The target is a DUF7718 domain-containing protein from Natrialbaceae: MKRSFELSEYAGRPYHLVIRGEPDLTDPDEFAVTVYYNDPERGSSIPVARIDTDHGQSHLDKLFLEDAPKEWMDIDLWDAVDYLIDHHPEYARKHRDLTER

The starting binder is a nanobody, numbered here sequentially along its chain: QVQLQESGGGLVQAGGSLRLSCAASGRTFVIFLFGWYRQAPGKERELVATISRGGGTNYADSVRGRFTIARDNAKNTVYLQMNSLNPEDTAVYYCNAFILDGETKDFNAYWGQGTQVTVSS

A model of the two together, with the target as the first chain:
Amino acid sequence: MKRSFELSEYAGRPYHLVIRGEPDLTDPDEFAVTVYYNDPERGSSIPVARIDTDHGQSHLDKLFLEDAPKEWMDIDLWDAVDYLIDHHPEYARKHRDLTER
Amino acid sequence: QVQLQESGGGLVQAGGSLRLSCAASGRTFVIFLFGWYRQAPGKERELVATISRGGGTNYADSVRGRFTIARDNAKNTVYLQMNSLNPEDTAVYYCNAFILDGETKDFNAYWGQGTQVTVSS
Repeated sequence: MKRSFELSEYAGRPYHLVIRGEPDLTDPDEFAVTVYYNDPERGSSIPVARIDTDHGQSHLDKLFLEDAPKEWMDIDLWDAVDYLIDHHPEYARKHRDLTER
Repeated sequence: QVQLQESGGGLVQAGGSLRLSCAASGRTFVIFLFGWYRQAPGKERELVATISRGGGTNYADSVRGRFTIARDNAKNTVYLQMNSLNPEDTAVYYCNAFILDGETKDFNAYWGQGTQVTVSS
């Protein structure tokens, strides 16, 4: 099951959050929460950060950094949602700073 | 079922202030994100401000420094303090919330019916 919504606009760039959970969002066995923006020039979605369960334990991927190591967390879907909502302005700012060089 | 009710809209002169409120009511639920949106005639709805469960805030560039979003978790209420209003702020303002419903176990977006804000010059 999948849900998405707009978070904020930073420097003219709207950021979104997408939630995926299997089999559903109420008590998922597996989940992913991704912050992304759409790049109209490339016609694609650009992920900035994700918390997911793909490697058997929840972890944060800071996708705005090249080769950042996974940050392992004890976190459920709903705390992951809160975490990314709260931290996405910092990630968006840092991503913009790195790509505008 | 969860319901959102806005209040506090009205007519105000340019340079004035208004405070909007939006209260969530219903049975057991968790509110992850409150937001205020606005829609002026002939325009698309735009994000004004958000506040997360942890208190993190974000603002549209057009309102940053003039508007303040705050929430009262005990009352399940979000506020939008609007200062230094100008005619371009005239719109219907909508409360939005992303809520986990404790009865249905669904995570969904909920919208209020809107409250008119009119700023005269």

The site spans a helix and neighbouring strands. On the helix, the target's Trp78 and Ile85 offer nonpolar surface among the acidic Asp79, Asp82 and Asp86, and the nanobody meets them largely through CDR1 and CDR2. CDR3 reaches Trp78 and the strand residues Arg3, Phe5 and Ile19. All structures and effects described here come from computation and have not been verified by experiment.

## Phe32→Pro

When Phe32→Pro is introduced into the starting design, predicted binding improves. In CDR1, phenylalanine lies against the target's Trp78 and Asp82, whereas proline touches Asp82 and Ile85. The nanobody repositions, and its Gly54 gains a backbone hydrogen bond to Asp86. A compact, rigid residue may let the loops settle better on the helix. This mutant becomes the working design.

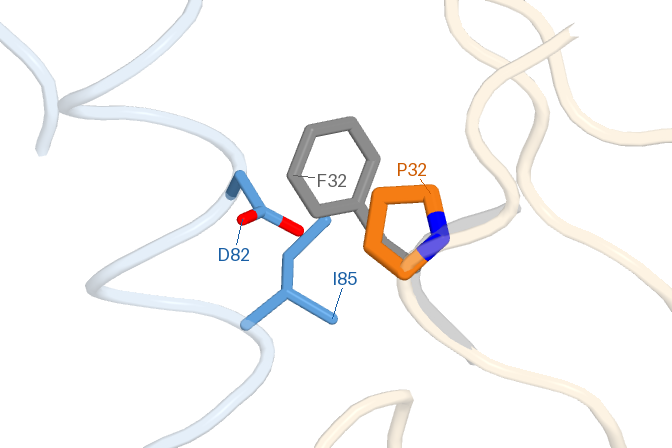
Phe32→Pro beside the target's Asp82 and Ile85, with the old side chain overlaid in gray, the new one orange and target residues blue. In every panel, a dashed line is a polar contact in that particular model; some don't hold up in repeat predictions, and the text doesn't count them.

## Pro32→His/Ala109→Ile

With Pro32→His/Ala109→Ile, modelled binding is weakened. Histidine hydrogen-bonds to the target's Asp82 but leaves Ile85, while isoleucine in CDR3 turns a glancing contact with Phe5 into real packing. CDR2 loses contacts with Asp86, which may outweigh these gains.

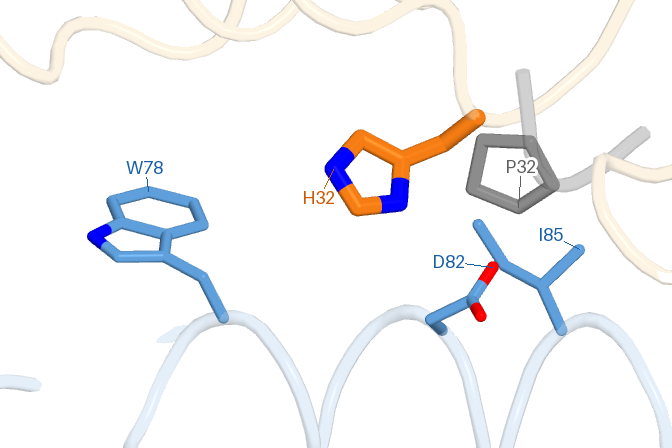
Pro32→His near the target's Trp78, Asp82 and Ile85.

## Lys105→Arg

The Lys105→Arg mutant shows a loss of predicted affinity. This CDR3 lysine rests against the target's Thr26 and Trp78, but arginine only grazes Thr26. The binder shifts, and its Asp106 loses a salt bridge to Arg3. The charge is unchanged, so the broader tip of arginine may be the problem.

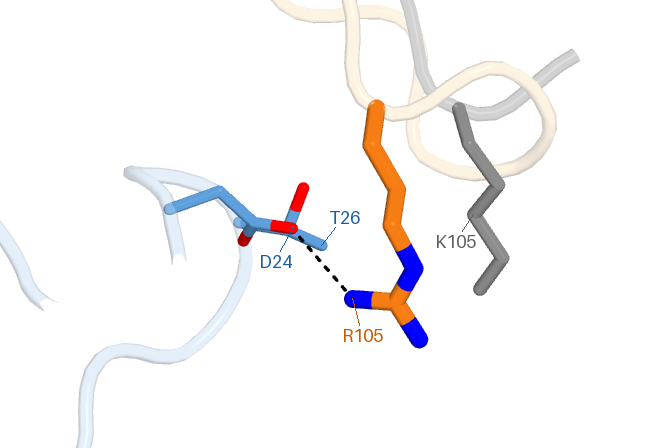
Lys105→Arg near the target's Asp24 and Thr26.

## Pro32→Tyr/Phe107→Met

For Pro32→Tyr/Phe107→Met, the computed trend in binding is steeply downward, and no reliable bound structure emerges. In the working design, Phe107 of CDR3 nestles among the target's Phe5, Leu17, Ile19, Trp78, Val81 and Ile85. Flexible methionine may fill this pocket poorly, or tyrosine may crowd the helix.

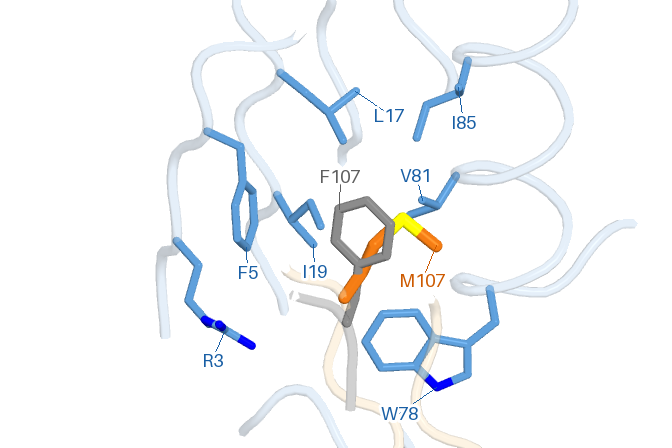
Phe107→Met, laid onto the working design's pose, among target residues including Phe5, Ile19 and Trp78.

## Phe98→Ala/Phe107→Tyr

For the Phe98→Ala/Phe107→Tyr mutant, the expected strength of binding shrinks sharply. Alanine at CDR3 position 98 still touches the target's Phe5 but no longer reaches Leu7. As the binder moves, Tyr107 gives up Leu17, Val81 and Ile85 for Arg3 and Leu25. Both mutations thus appear to loosen nonpolar packing.

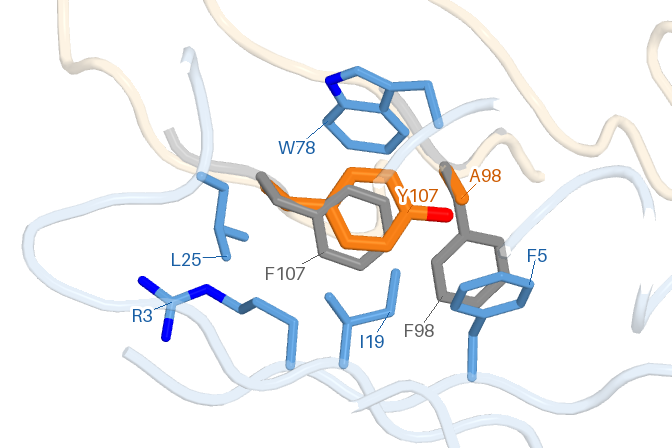
Phe98→Ala/Phe107→Tyr with the target's Arg3, Phe5, Ile19, Leu25 and Trp78.

## Leu100→Ser/Ala109→Pro

When Leu100→Ser/Ala109→Pro enters the working design, predicted binding declines steeply. Leu100 in CDR3 covers the target's Trp78 and Ala109 brushes Phe5, but neither replacement keeps a stable contact. The binder shifts, and its Ser52 loses a hydrogen bond to Asp86. Serine probably leaves the tryptophan exposed, and proline may distort the loop.

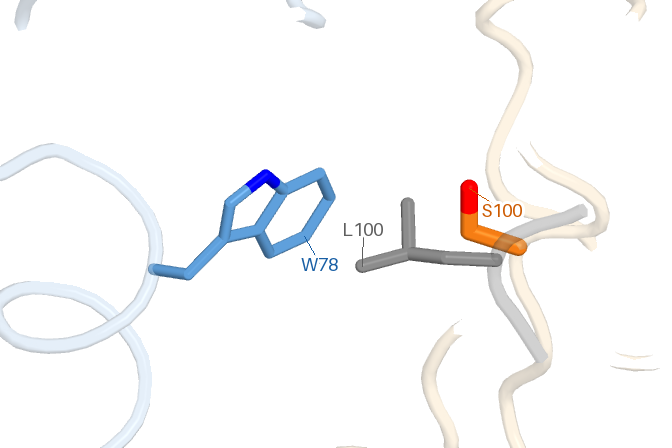
Leu100→Ser beside the target's Trp78.

## Phe107→Tyr

With Phe107→Tyr alone, modelled binding is weakened. The backbone hydrogen bond to the target's Arg3 survives, but the ring leaves the pocket for Arg3 and Leu25. Burying a hydroxyl among nonpolar groups is costly, which could explain the move. The earlier double mutant fares worse still, suggesting that Ala98 adds its own penalty.

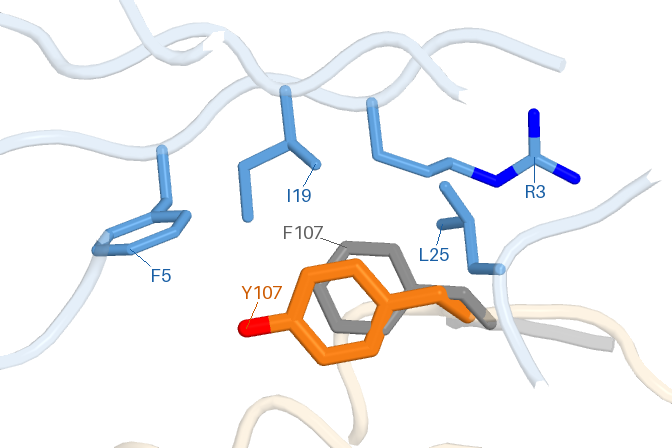
Phe107→Tyr with the target's Arg3, Phe5, Ile19 and Leu25.

## Phe107→Arg

Phe107→Arg brings a large loss of predicted affinity, with no dependable docking arrangement. The pocket around the target's Phe5, Ile19 and Trp78 offers little to compensate a buried charge, so arginine is probably even less welcome than tyrosine.

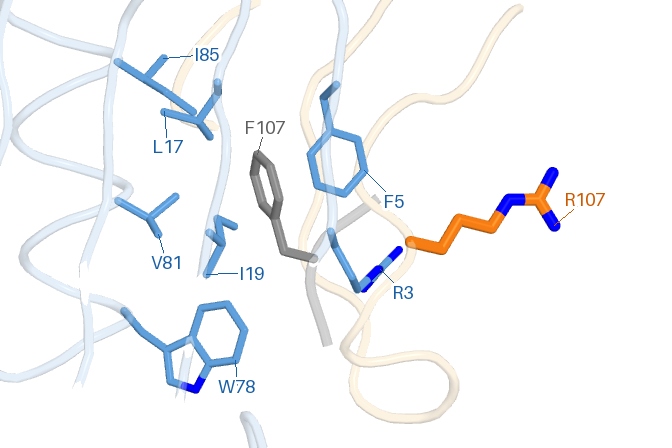
Phe107→Arg, laid onto the working design's pose, near target residues including Arg3, Phe5, Ile19 and Trp78.

## Pro32→Tyr/Ser52→Asn

For Pro32→Tyr/Ser52→Asn, computed binding heads sharply downward, and the complex cannot be modelled with confidence. Pro32 sits against the target's Asp82 and Ile85, and Ser52 in CDR2 hydrogen-bonds to Asp86. Both replacements add bulk close to the helix. Tyr32 appears in both double mutants that lack a reliable structure, making it a suspect, though it is never tested alone.

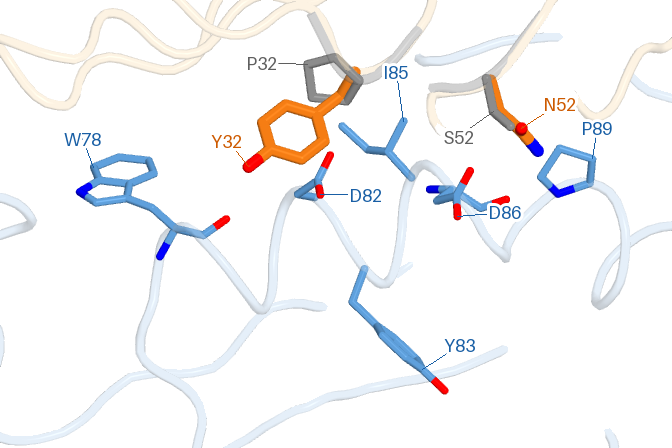
Pro32→Tyr/Ser52→Asn, laid onto the working design's pose, near target residues including Asp82, Ile85 and Asp86.

## Gly56→Thr/Phe98→Leu

For the Gly56→Thr/Phe98→Leu mutant, the expected strength of binding grows. Gly56 in CDR2 has no lasting contact, whereas threonine hydrogen-bonds to the side chain and backbone of the target's Asp86 and packs against Pro89. Leu98 keeps Phe5 but releases Leu7, and the bond from Gly54 to Asp86 disappears. Threonine's new contacts are a plausible source of the gain, but neither mutation is isolated. Both join the working design.

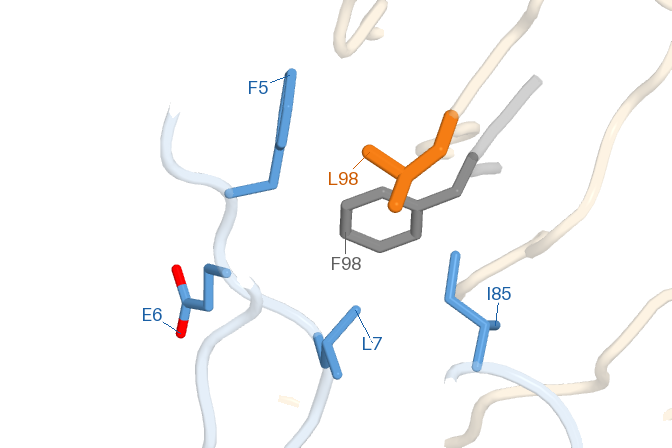
Phe98→Leu near the target's Phe5, Glu6, Leu7 and Ile85.

## Thr28→Asn

When Thr28→Asn is introduced, predicted binding declines. Neither residue at this CDR1 position touches the target consistently, and the binder's Asp106 even gains a salt bridge to Arg3. The contacts do not explain this result.

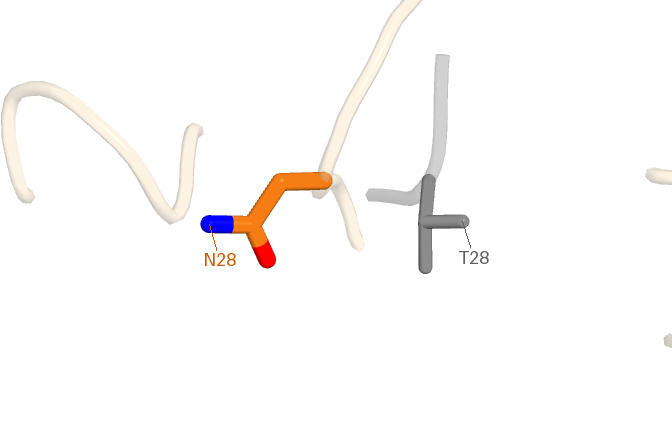
Thr28→Asn, with no target residue close enough to draw.

## Pro32→Val/Asn58→Asp

With Pro32→Val/Asn58→Asp, modelled binding is greatly weakened. Valine preserves proline's contact with the target's Ile85. In CDR2, Asn58 hydrogen-bonds to the backbone of Glu9, while aspartate turns to Tyr10. The binder's Thr56 also loses hydrogen bonding to Asp86. A negative charge may be unwelcome near these acidic residues, though losing proline's rigidity could also matter.

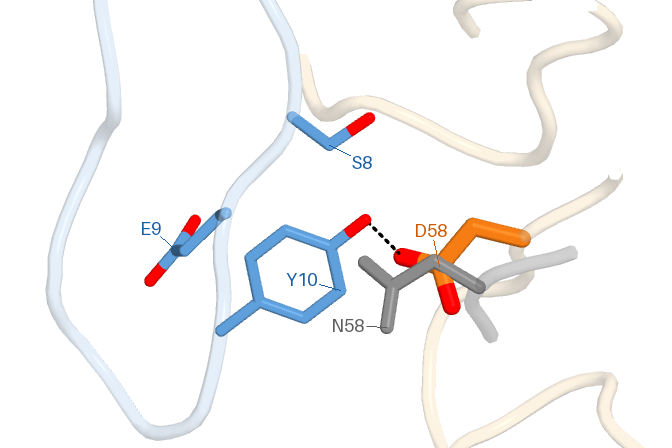
Asn58→Asp beside the target's Ser8, Glu9 and Tyr10.

## Leu100→Phe

The Leu100→Phe mutant loses predicted affinity. The ring keeps the target's Trp78 and adds Leu25 and Thr26, but the binder shifts, separating its Pro32 from Ile85, Leu33 from Leu7 and Leu47 from Ser8. The local gain seems to cost a better fit elsewhere.

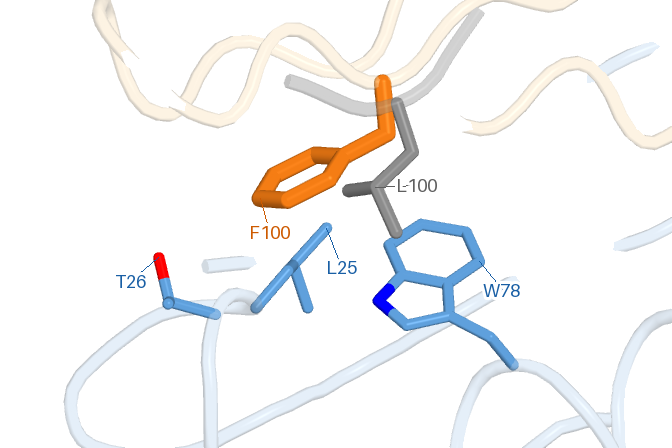
Leu100→Phe with the target's Leu25, Thr26 and Trp78.

## Arg53→Lys

For Arg53→Lys, computed binding shows no clear movement either way. Both residues form a salt bridge from CDR2 to the target's Asp82, suggesting that either positive side chain serves. The working design keeps arginine.

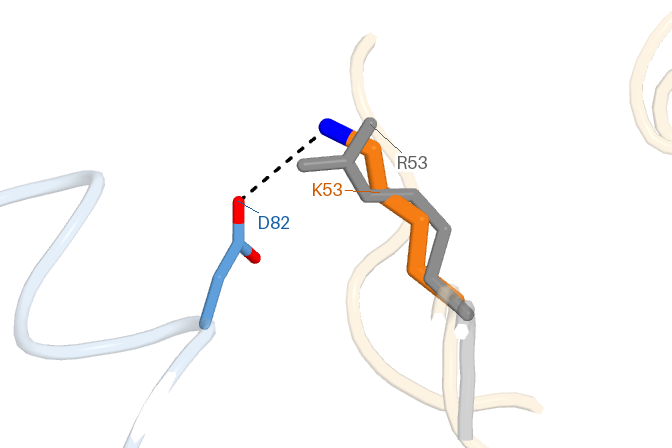
Arg53→Lys beside the target's Asp82.

## Pro32→His/Leu33→Trp

For the Pro32→His/Leu33→Trp mutant, the expected strength of binding shrinks markedly. Histidine again hydrogen-bonds to the target's Asp82 and abandons Ile85, this time also touching Trp78. Tryptophan reaches only the Leu7 and Ile85 that leucine already covers. The extra CDR1 bulk may displace CDR2, where Ser52 loses packing against Asp86 and Thr56 against Pro89.

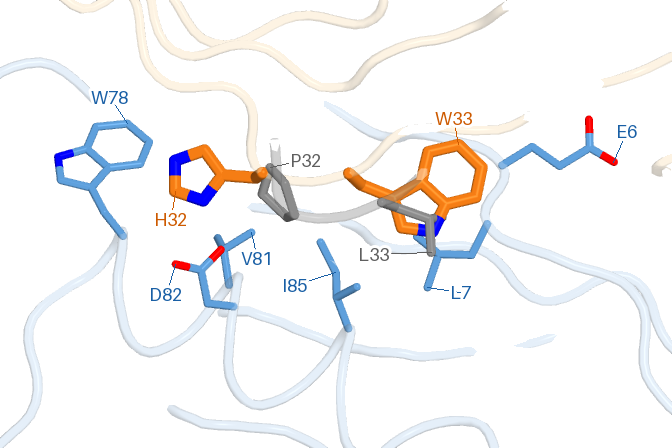
Pro32→His/Leu33→Trp near target residues including Leu7, Trp78, Asp82 and Ile85.

## Pro32→Ile/Leu100→Phe

When Pro32→Ile/Leu100→Phe is introduced, predicted binding declines steeply. Isoleucine moves from the target's Ile85 to Trp78 and Val81, while Phe100 stays on Trp78. The binder's Val30 and Arg53 also gather there, and Phe107 loses its hold on that tryptophan. The drop exceeds that of Leu100→Phe alone, so Ile32 probably contributes, perhaps through crowding.

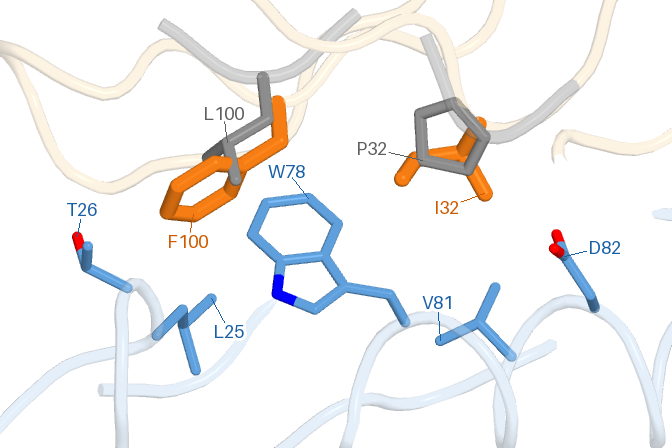
Pro32→Ile/Leu100→Phe near target residues including Trp78, Val81 and Asp82.

## Val30→Thr/Asn58→Thr

With Val30→Thr/Asn58→Thr, modelled binding is improved. Position 30 in CDR1 makes no persistent contact before or after. Thr58 trades the hydrogen bond to the target's Glu9 backbone for packing against Ser8 and Pro89, while Pro32 loses Ile85. A short, neutral side chain may fit well between strand and helix, although an indirect effect of Thr30 remains possible. Both mutations are kept.

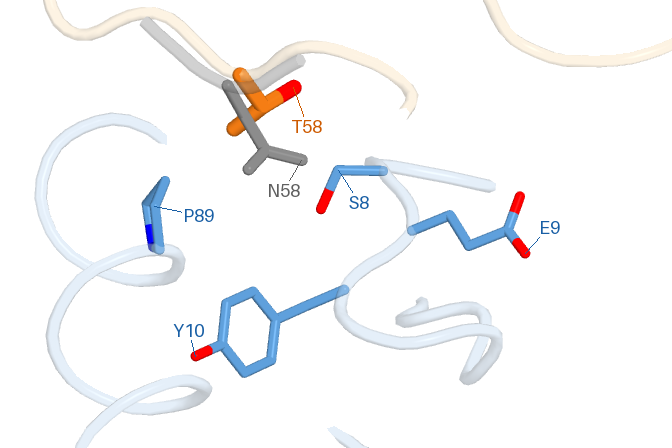
Asn58→Thr among the target's Ser8, Glu9, Tyr10 and Pro89.

## What the target wants

The best design carries Val30→Thr/Phe32→Pro/Gly56→Thr/Asn58→Thr/Phe98→Leu and is predicted to bind far better than the start, with a confidently modelled interface: QVQLQESGGGLVQAGGSLRLSCAASGRTFTIPLFGWYRQAPGKERELVATISRGGTTTYADSVRGRFTIARDNAKNTVYLQMNSLNPEDTAVYYCNALILDGETKDFNAYWGQGTQVTVSS

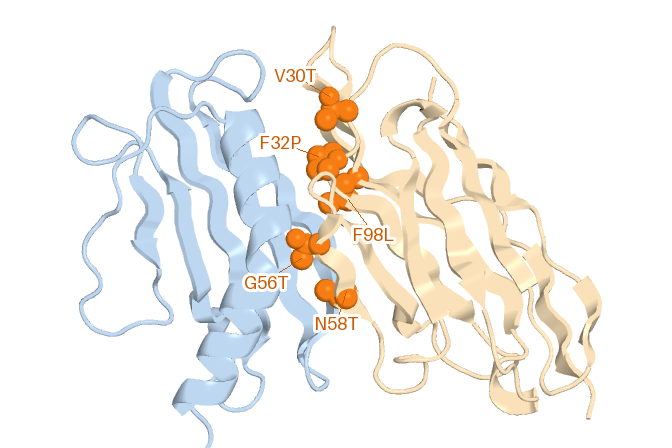
The final complex, with the target pale blue, the binder pale orange and the mutated side chains as orange spheres.

The predictions favor a nonpolar core built around the binder's Phe107, which packs against the target's Phe5, Ile19, Trp78 and Val81 while its backbone bonds to Arg3. Leucines surround it, with Leu33 on Leu7 and Ile85, Leu98 on Phe5 and Leu100 on Trp78. At the edge, Lys105 meets Thr26, and the framework's Arg45 and Leu47 meet Glu6 and Ser8–Glu9.

Along the helix, they favor arginine or lysine at binder position 53 facing Asp82, small hydroxyl-bearing residues at 52 and 56 for Asp86, and threonine at 58 against Ser8 and Pro89. Proline is preferred at 32, perhaps for loop shape, since it keeps no steady contact in the final model.

They disfavor a hydroxyl or charge at 107, phenylalanine at 100, arginine at 105 and asparagine at 28. Evidence from paired mutations also cautions against bulk at 32 and 33, very small residues at 98 and 100, and an acid at 58. A new contact appears worthwhile only when the rest of the interface stays well seated.